Engineer: The target is mitochondrial Rho GTPase 3 (MIRO3) from Arabidopsis thaliana: RKVVQCFVFGPKNAGKSALLNQFIGRSYDDDSNNNNGSTDEHYAVNMVKEPGVISDTDKTLVLKEVRIKDDGFMLSKEALAACDVAIFIYDSSDEYSWNRAVDMLAEVATIAKDSGYVFPCLMVAAKTDLDPFPVAIQESTRVTQDIGIDAPIPISSKLGDVSNLFRKILTAAEN

The starting nanobody, numbered sequentially along its chain, is: QLQLQESGPGLVKPSETLSLTCTVSGGSISSGSYYWGWIRQPPGKGLEWIGHIWYSGRTYYNPSLKSRVTISVDTSKNQFSLKLSSVTAADTAVYYCARETIFGDYFDYRGQGTLVTVSS

Folding the sequences together gives this model.
Amino acid sequence: RKVVQCFVFGPKNAGKSALLNQFIGRSYDDDSNNNNGSTDEHYAVNMVKEPGVISDTDKTLVLKEVRIKDDGFMLSKEALAACDVAIFIYDSSDEYSWNRAVDMLAEVATIAKDSGYVFPCLMVAAKTDLDPFPVAIQESTRVTQDIGIDAPIPISSKLGDVSNLFRKILTAAEN
Amino acid sequence: QLQLQESGPGLVKPSETLSLTCTVSGGSISSGSYYWGWIRQPPGKGLEWIGHIWYSGRTYYNPSLKSRVTISVDTSKNQFSLKLSSVTAADTAVYYCARETIFGDYFDYRGQGTLVTVSS
């Protein structure tokens, strides 16, 4: 409970790596020399203030980017045991990106249900500074209502929008 | 071991519909973790993604082909299929069926390929 593990799903180019970099404020990574951490996973760790907390108590939030390299990494039931919150990022200007994120959410939810794991799932609409794809609001409203989750959380290049997402992740993990 | 095998006519007349079936053995097409897709390679050219289908029936197509492509799945036969309408000589290619994980952008298995020639 002191550390919140957030798994970050989403199709290629939806903004997963950019989100992780913004979360830690990391400068351009020029130390890309091959290290022993060349696993299929990327993560970012930082402190986030809990919503509604009077004290200065912060929680550690870990964002773990889920992706598969050419050598094949499969999401397993064992991997999901560590998940406290799952987020699914899509490019709000790209219907293909949206549909891929929905497929990922559906499969993760199925694996979690079959394994007896319960964790909240959030949709994240990235690149909201671009025009949304046609019917984006209708589709996102329909799908999130059908699944029983909140409407997608928008993020853009504005710094404040990203901080709000991290607080919403912590709020979801509390319940 | 998982195996994918293409089947269908090797010769198709212009303006008609190319139809191929992929039979999957050694694994189940009903898994939600995979897309089942078609790629092709015209003579002397690179690979071109045609599209793929999720076991639920949701399809994704190459925008340049989407008006002519239909991909379908038959989970009871462990098969999926391609129909490409209104073919021309430009559609002559080796056609491969393939499996792709929904969490990545690569094919981890594909068939041996079948040549389809479009000719009068």
């Amino acid at each position: 409970r002191k550390v919140v593990q957030c798994f970050v799903f989403g199709p290629k180019n939806a903004g997963k790596s950019a989100l992780l970099n913004q979360f830690i404020g990391r400068s351009y990574d020029d130390d890309s020399n091959n290290n022993n951490g060349s696993t299929d996973e990327h993560y970012a760790v930082n402190m986030v203030k809990e919503p509604g907390v009077i004290s200065d108590t912060d929680k550690t939030l870990v964002l773990k980017e889920v992706r598969i390299k050419d050598d094949g990494f499969m999401l397993s039931k064992e991997a999901l045991a560590a998940c406290d919150v799952a987020i699914f990022i899509y490019d709000s200007s790209d219907e293909y990106s949206w549909n891929r994120a929905v497929d990922m959410l559906a499969e993760v939810a199925t694996i979690a249900k079959d394994s007896g794991y319960v964790f909240p799932c959030l949709m994240v609409a990235a690149k909201t500074d671009l025009d949304p794809f046609p019917v984006a609001i209708q589709e996102s409203t329909r799908v999130t209502q059908d699944i029983g989750i909140d409407a997608p959380i928008p993020i853009s290049s504005k710094l404040g929008d990203v901080s709000n997402l991290f607080r919403k992740i912590l709020t979801a993990a509390e319940n | 071991q998982l195996q994918l095998q293409e089947s269908g006519p090797g010769l198709v007349k212009p303006s008609e519909t190319l139809s191929l079936t992929c039979t999957v053995s050694g694994g189940s097409i009903s898994s939600g973790s995979y897309y089942w897709g078609w790629i092709r390679q015209p003579p002397g050219k690179g690979l071109e993604w045609i599209g793929h289908i999720w076991y639920s029936g949701r399809t994704y197509y190459n925008p340049s082909l989407k008006s002519r492509v239909t991909i379908s799945v038959d989970t009871s036969k462990n098969q999926f299929s391609l129909k490409l309408s209104s073919v021309t000589a430009a559609d002559t290619a080796v056609y491969y069926c393939a499996r792709e994980t929904i969490f990545g952008d690569y094919f981890d298995y594909r068939g041996q390929g079948t040549l389809v020639t479009v000719s009068s």

Analyst: All structures here are modeled, and the effects on binding are estimates that no experiment has tested.

Engineer: What do T101G and G104N do together in the binder's CDR3?

Analyst: They are predicted to boost binding, so this mutant becomes the template, the design on which further edits are made. Binder position 101 gives up its packing against target I68. At binder position 104, a backbone hydrogen bond to target R100 gives way to one between the new asparagine and the I68 backbone. Binder Y106 also gains contact with target D70. An amide suits an exposed loop backbone, but neither edit can be credited alone.

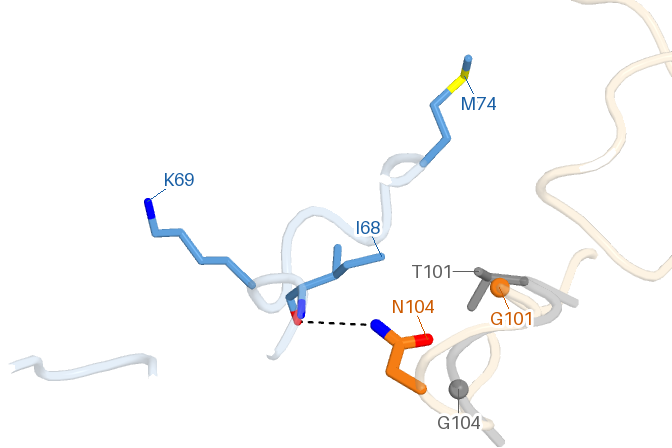
G104N and T101G beside target I68, K69 and M74, with old side chains gray, new ones orange and target residues blue. The close-ups each come from a single predicted structure, whose polar contacts are dashed; some don't hold up in repeat predictions, and the text doesn't count them.

Engineer: How about H52S in CDR2, S67N in the framework and N104G in CDR3?

Analyst: That mutant ranks far worse. In the template, binder H52 grazes target Y96, binder S67 has no stable contact, and binder N104 bonds to the backbone of target I68. The mutant cannot be placed reliably on the target, so there are no new contacts to explain the drop.

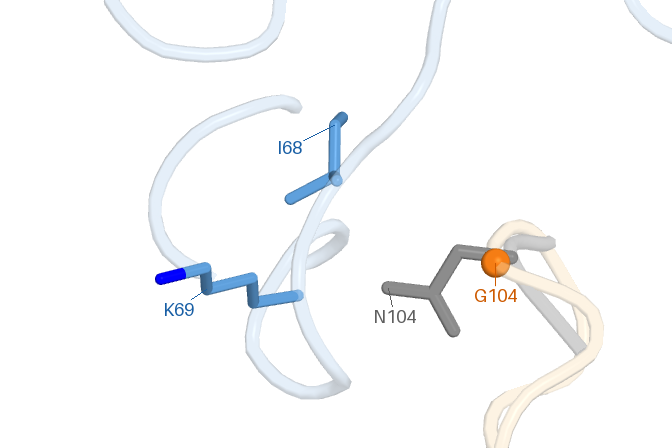
N104G with target I68 and K69.

Engineer: And N104G with S30T and G32S in CDR1?

Analyst: It is predicted to bind far worse. Binder position 30 stays off the target, while S32 turns a faint contact with target E107 into a hydrogen bond. Binder G104 bonds to target R100 in place of I68. Even added packing of binder W49 and H52 against target Y96 does not rescue it.

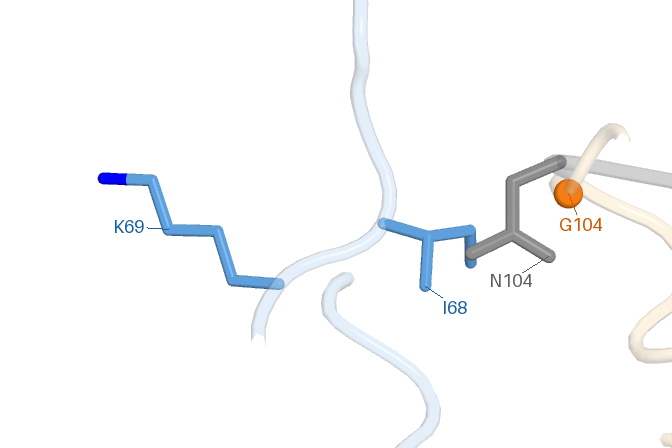
N104G near target I68 and K69.

Engineer: What happens with G101T, Y106W and Y109S in CDR3?

Analyst: The mutant probably ranks worse, and the template stays. Binder Y106 hydrogen-bonds to the backbone of target K69 and rests against D70, whereas tryptophan only brushes target I68. Binder T101 makes faint contacts, position 109 has no stable one either way, and Y34 loses target M74. The larger ring may fit this loop less well.

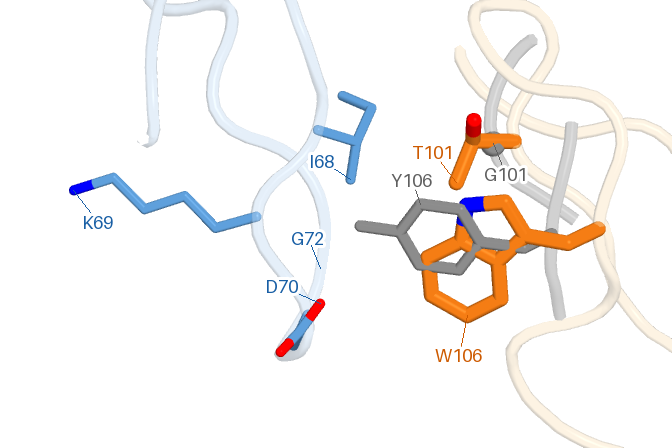
Y106W and G101T with target I68, K69, D70 and G72.

Engineer: Suppose N104G comes with the framework edits N62R and S67N.

Analyst: That is predicted to diminish binding greatly. Neither framework position holds the target in the template, and the mutant's placement is too uncertain to interpret. All three mutants containing N104G fall far behind, which implicates that edit without isolating it. With glycine already at binder position 101, another may leave CDR3 too flexible, besides removing the bond to target I68.

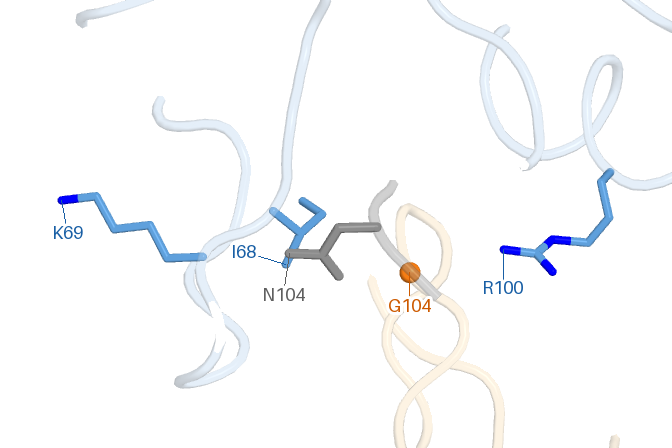
N104G alongside target I68, K69 and R100.

Engineer: What about G101T and Y109S with F103W, also in CDR3?

Analyst: This one ranks better and becomes the template. Binder F103 lies against target F9, I68, L75, M104, E107 and V108, a largely hydrophobic patch. Tryptophan keeps most of these partners, exchanging I68 for F73. Binder T101 just reaches target F73 and R100, and S109 has no lasting contact. A broad aromatic ring plausibly suits the patch, though the gain belongs to the combination.

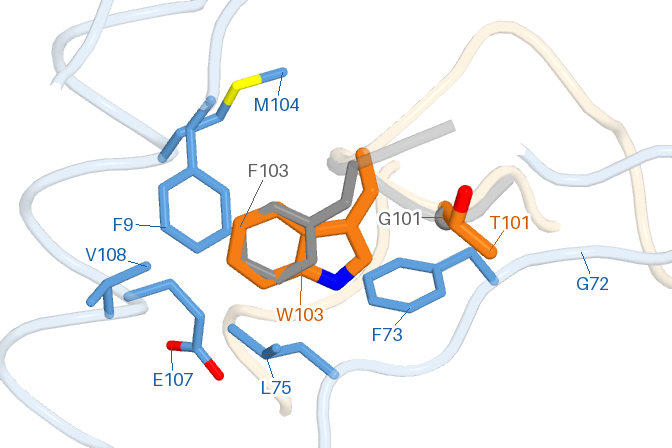
F103W and G101T among target F9, G72, F73, L75, M104, E107 and V108.

Engineer: How do the CDR3 edits T101R, I102M and D105E fare?

Analyst: Predicted binding is about the same, so they are not kept. Binder R101 gains hydrogen bonds to target R100 and the D70 backbone, and leans on F73. Binder M102 keeps its backbone bond to R100 but packs against target D103 in place of E107. At binder position 105, a salt bridge to R100 becomes packing along target P11, K12 and R100, with a bond to the K12 backbone. Lost hydrogen bonds from binder S33 and Y35 may offset these gains.

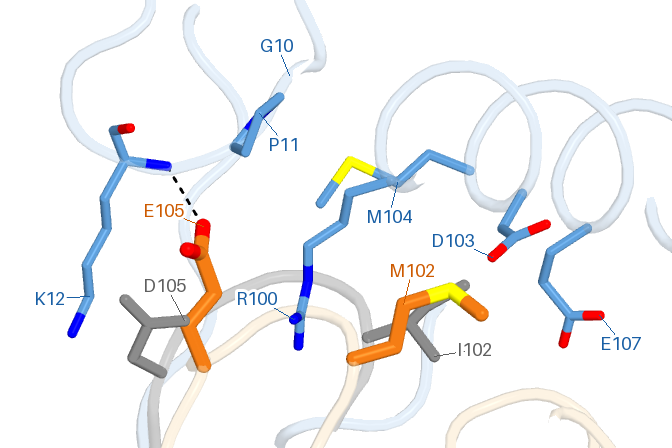
I102M and D105E with target G10, P11, K12, R100, D103, M104 and E107.

Engineer: What does Y35H in CDR1 do alone?

Analyst: The mutant is predicted to bind far worse. Binder Y35 both packs against and hydrogen-bonds to the target's helical residues R100 and D103. Histidine retains only the R100 packing and the D103 bond, and binder W54 and R58 stop packing against D103 as well. Tyrosine's longer reach seems to let it span both residues and support its CDR2 neighbors.

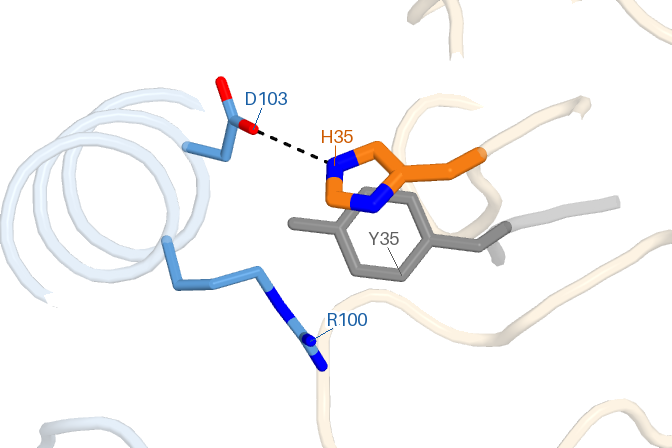
Y35H beside target R100 and D103.

Engineer: And T101K, N104E and D105E in CDR3?

Analyst: Together they rank worse. Binder K101 makes a backbone bond to target R100, E104 leaves target I68 for the backbone of G72 and F73, and E105 lies along target P11, K12 and R100. Binder E100 gains a salt bridge to R100, but Y35 loses its bond there and Y34 loses target M74. With gains and losses so mixed, the contacts give no clear cause.

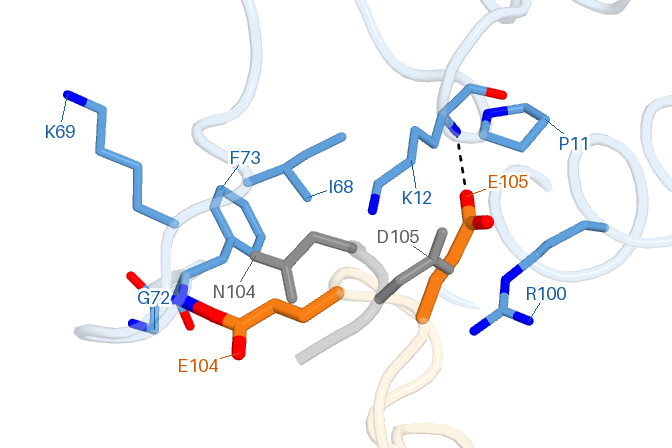
N104E and D105E with target P11, K12, I68, K69, G72, F73 and R100.

Engineer: What if T101K, N104E and D105E are joined by Y106E?

Analyst: That set is predicted to boost binding, and all four edits enter the template. Binder Y106 contacts target D70 and D71, but glutamate lets go of both, and the binder shifts. Binder E104 now bonds through its backbone to target K12, E105 bonds to the K12 backbone, and K101 only skims target R100. In CDR2, R58 gains a bond to the backbone of target N99. Only Y106E separates this mutant from the previous one, so it makes the difference in this setting, perhaps by releasing CDR3 from an acidic stretch so that it settles elsewhere.

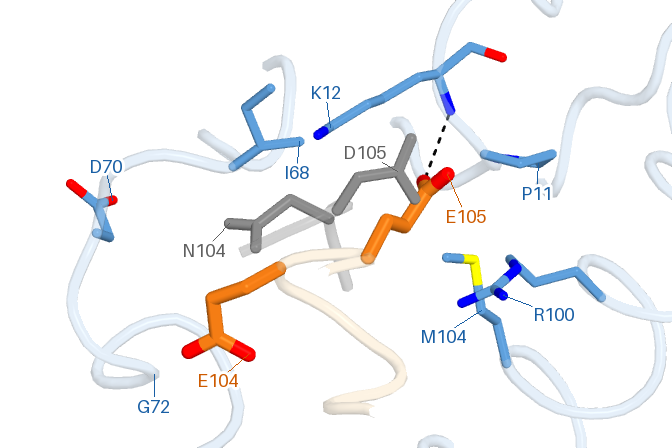
D105E and N104E with target P11, K12, I68, D70, G72, R100 and M104.

Engineer: What is the effect of S33H in CDR1?

Analyst: The ranking is essentially unchanged, and serine stays. Binder S33 hardly reaches target E107, whereas histidine packs against it and hydrogen-bonds through both backbone and side chain. Binder Y60 loses its packing on target N99. Extra polar contacts may bring little when they replace bonds to water.

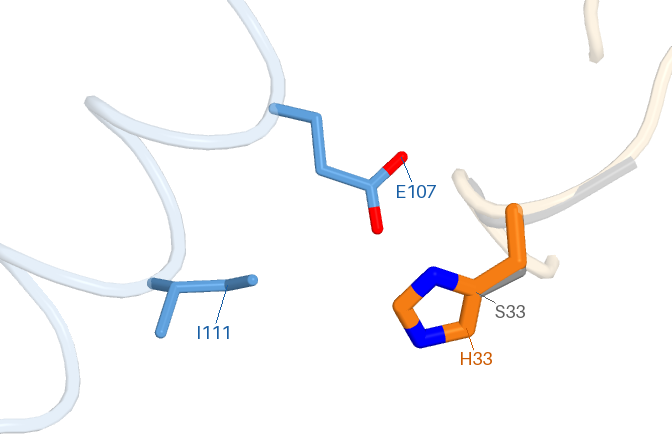
S33H near target E107 and I111.

Engineer: How about G37S in CDR1 with S67N in the framework?

Analyst: The pair ranks slightly better and is carried forward. Neither position has a stable target contact before or after, so the interface does not explain this small gain.

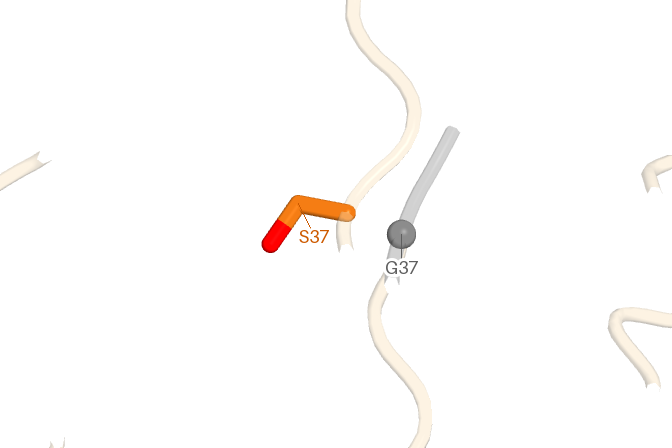
G37S, with no target residue near enough to draw.

Engineer: What comes of R58H in CDR2 with E105Q in CDR3?

Analyst: They are predicted to diminish binding. Binder R58 hydrogen-bonds to target N99, packs against V102 and D103, and forms a salt bridge with D103. The shorter, mostly neutral histidine manages only a hydrogen bond to D103, and binder H52 and Y60 lose their packing on target Y96. Binder Q105 keeps the glutamate's contacts, making the missing arginine the likelier cause.

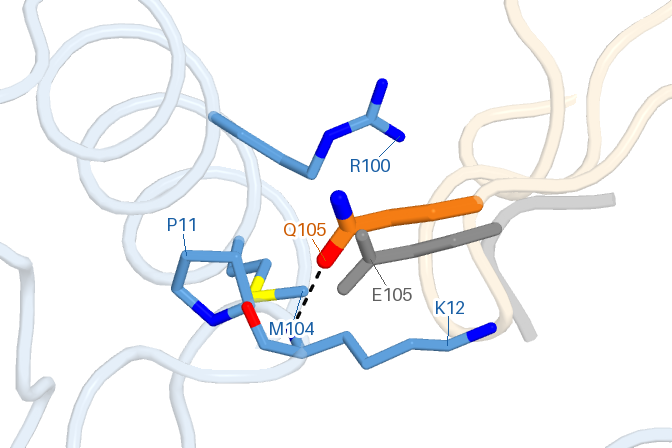
E105Q with target P11, K12, R100 and M104.

Engineer: And K101R with W103Y in CDR3?

Analyst: This mutant is predicted to bind worse. Binder position 101 trades a salt bridge with target D71 for a backbone bond to R100. Binder Y103 stays in the hydrophobic patch, gaining target L75 and losing E107. Burying its hydroxyl among nonpolar side chains may be costly, although this mutant cannot separate the two edits.

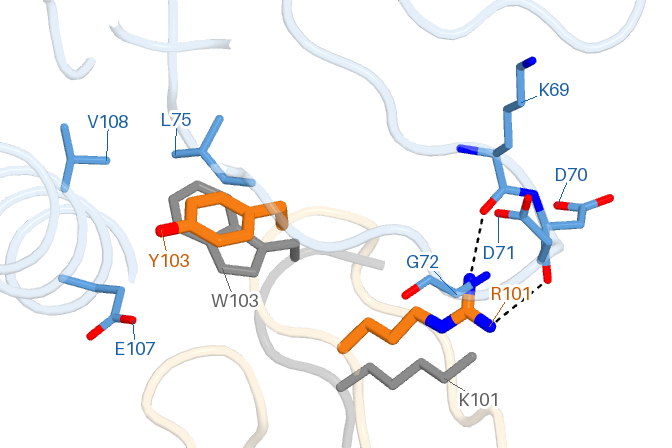
W103Y and K101R with target K69, D70, D71, G72, L75, E107 and V108.

Engineer: What does shortening a CDR3 side chain with E104D do?

Analyst: It leaves predicted binding about level, so the template keeps glutamate. The bond to target K12 survives, as one made through the backbone can. Binder D104 sits near the like charge of target D70, while binder K101 gains a salt bridge to D70, and those effects may cancel.

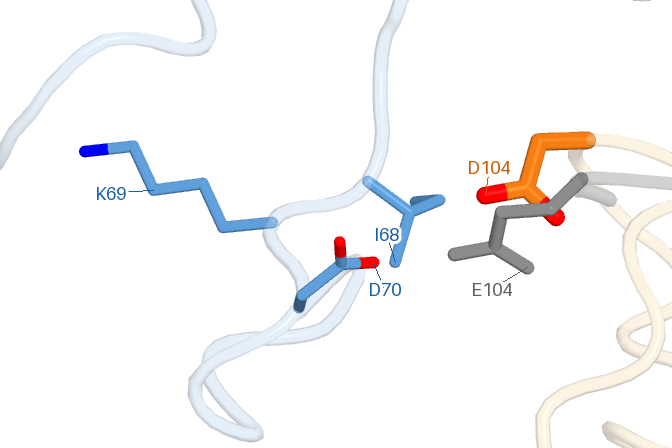
E104D beside target I68, K69 and D70.

Engineer: How does Y34H in CDR1 fare with W103F in CDR3?

Analyst: The mutant is predicted to bind better and becomes the template. Binder position 34 only grazes target D71 with either side chain. Binder F103 keeps the tryptophan's partners and adds target L75, while binder E104 gains packing against target I68. Phenylalanine may fit the patch better now that the binder has shifted, though Y34H could contribute too.

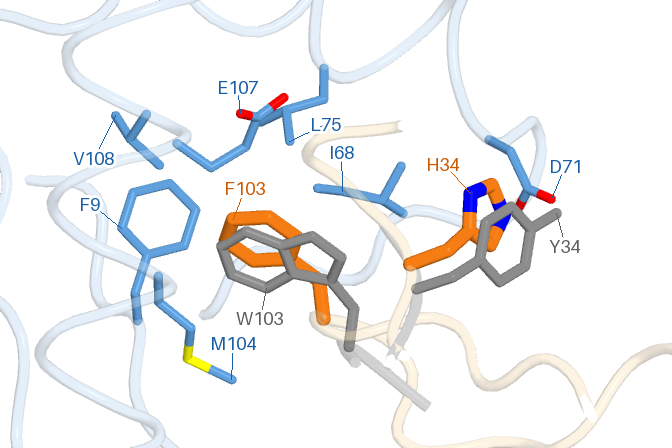
W103F and Y34H with target F9, I68, D71, L75, M104, E107 and V108.

Engineer: What about E105W in CDR3?

Analyst: It ranks worse. Binder E105 lies along target P11, K12 and R100 and bonds to the K12 backbone. With tryptophan the binder sits differently, and that residue instead packs against target K113 and bonds to its backbone. The original site probably suits a slim hydrogen-bond acceptor better than a bulky ring.

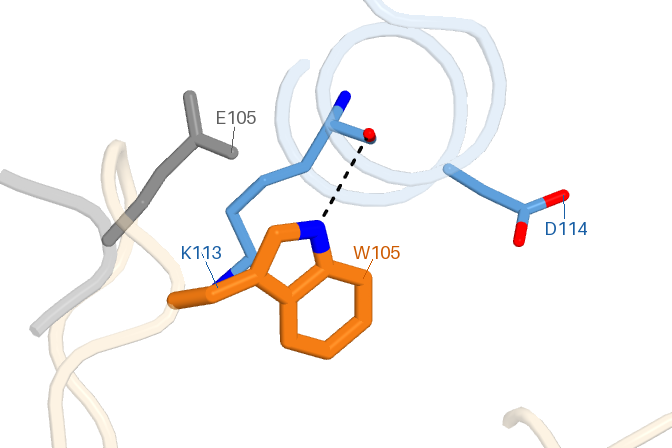
E105W near target K113 and D114, with the old binder laid onto the new pose.

Engineer: And K101R on its own?

Analyst: Predicted binding hardly moves, and lysine stays. In this template, binder K101 only brushes target K69, D71 and R100. Arginine rests on target G72 and makes a backbone bond to R100, while binder F103 loses target I68. This tolerance suggests that W103Y was the costlier edit in the earlier pair, although the template has since changed.

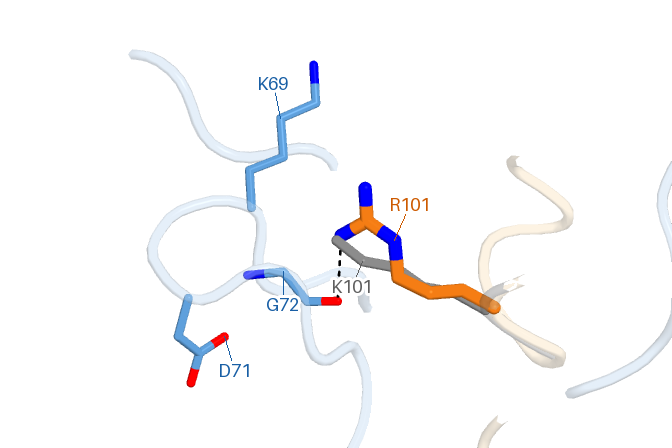
K101R with target K69, D71 and G72.

Engineer: What happens with E100Q and E105D in CDR3?

Analyst: They are predicted to diminish binding sharply. Binder E100 forms a salt bridge with target R100, which neutral glutamine scarcely touches. Binder D105 makes its own bridge to R100 and still holds target K12, but no longer packs against P11 or R100. Binder E104 also loses target I68. The lost charge, the shorter reach or both may be responsible, and new contacts from binder S33 and K101 do not make up for it.

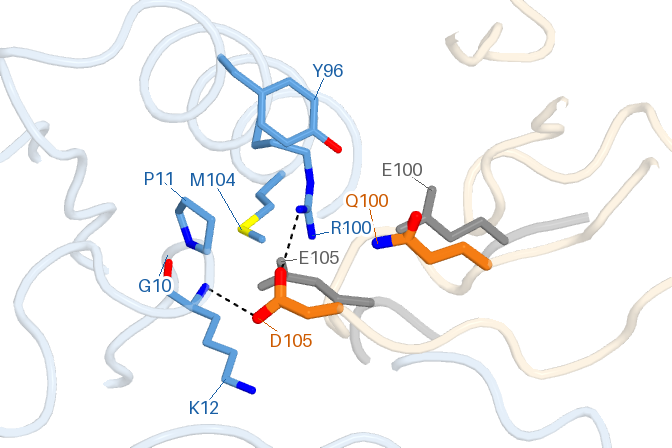
E105D and E100Q with target G10, P11, K12, Y96, R100 and M104.

Engineer: Which design ranks best overall?

Analyst: The current template, which differs from the start by Y34H, G37S, S67N, T101K, G104E, D105E, Y106E and Y109S. It is predicted to bind far better than the starting nanobody, and its interface is modeled with confidence.

Its sequence is: QLQLQESGPGLVKPSETLSLTCTVSGGSISSGSHYWSWIRQPPGKGLEWIGHIWYSGRTYYNPSLKNRVTISVDTSKNQFSLKLSSVTAADTAVYYCAREKIFEEEFDSRGQGTLVTVSS

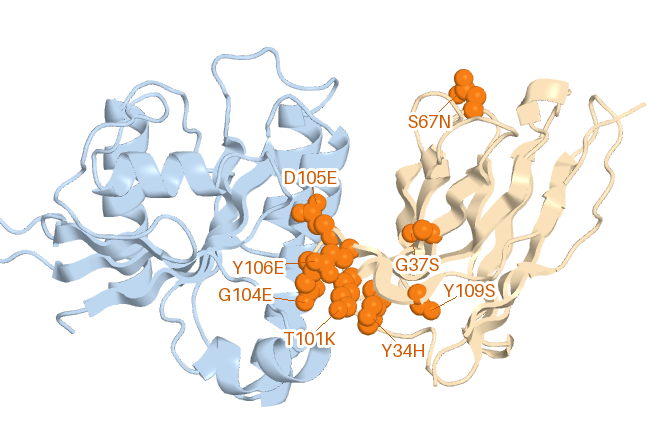
The whole final complex, with the target pale blue, the binder pale orange and side chains that differ from the start as orange spheres.

Engineer: So what does this target want from a binder?

Analyst: The predictions favor a hydrophobic aromatic at binder position 103, covering the patch around target F9, L75, M104 and V108. Phenylalanine and tryptophan each appear in improved mutants, with phenylalanine in the best.

Along the target helix, they favor binder Y35 spanning target R100 and D103, with complementary charges on either side: binder R58 against target D103, and binder E100 against target R100. The backbone of binder I102 also bonds to R100, and the binder's W49, H52, W54 and Y60 lay their rings along the helix from target E95 to A106.

At the target loops, they favor glutamate at binder position 105 reaching target P11 and K12, and either acidic residue at binder position 104, in combination with Y106E. Binder position 101 accepts lysine or arginine.

The clearest edits to avoid are Y35H and E105W, each predicted to diminish binding alone. N104G, R58H, W103Y and the pairing of E100Q with E105D also look unfavorable, though that evidence comes from combined edits.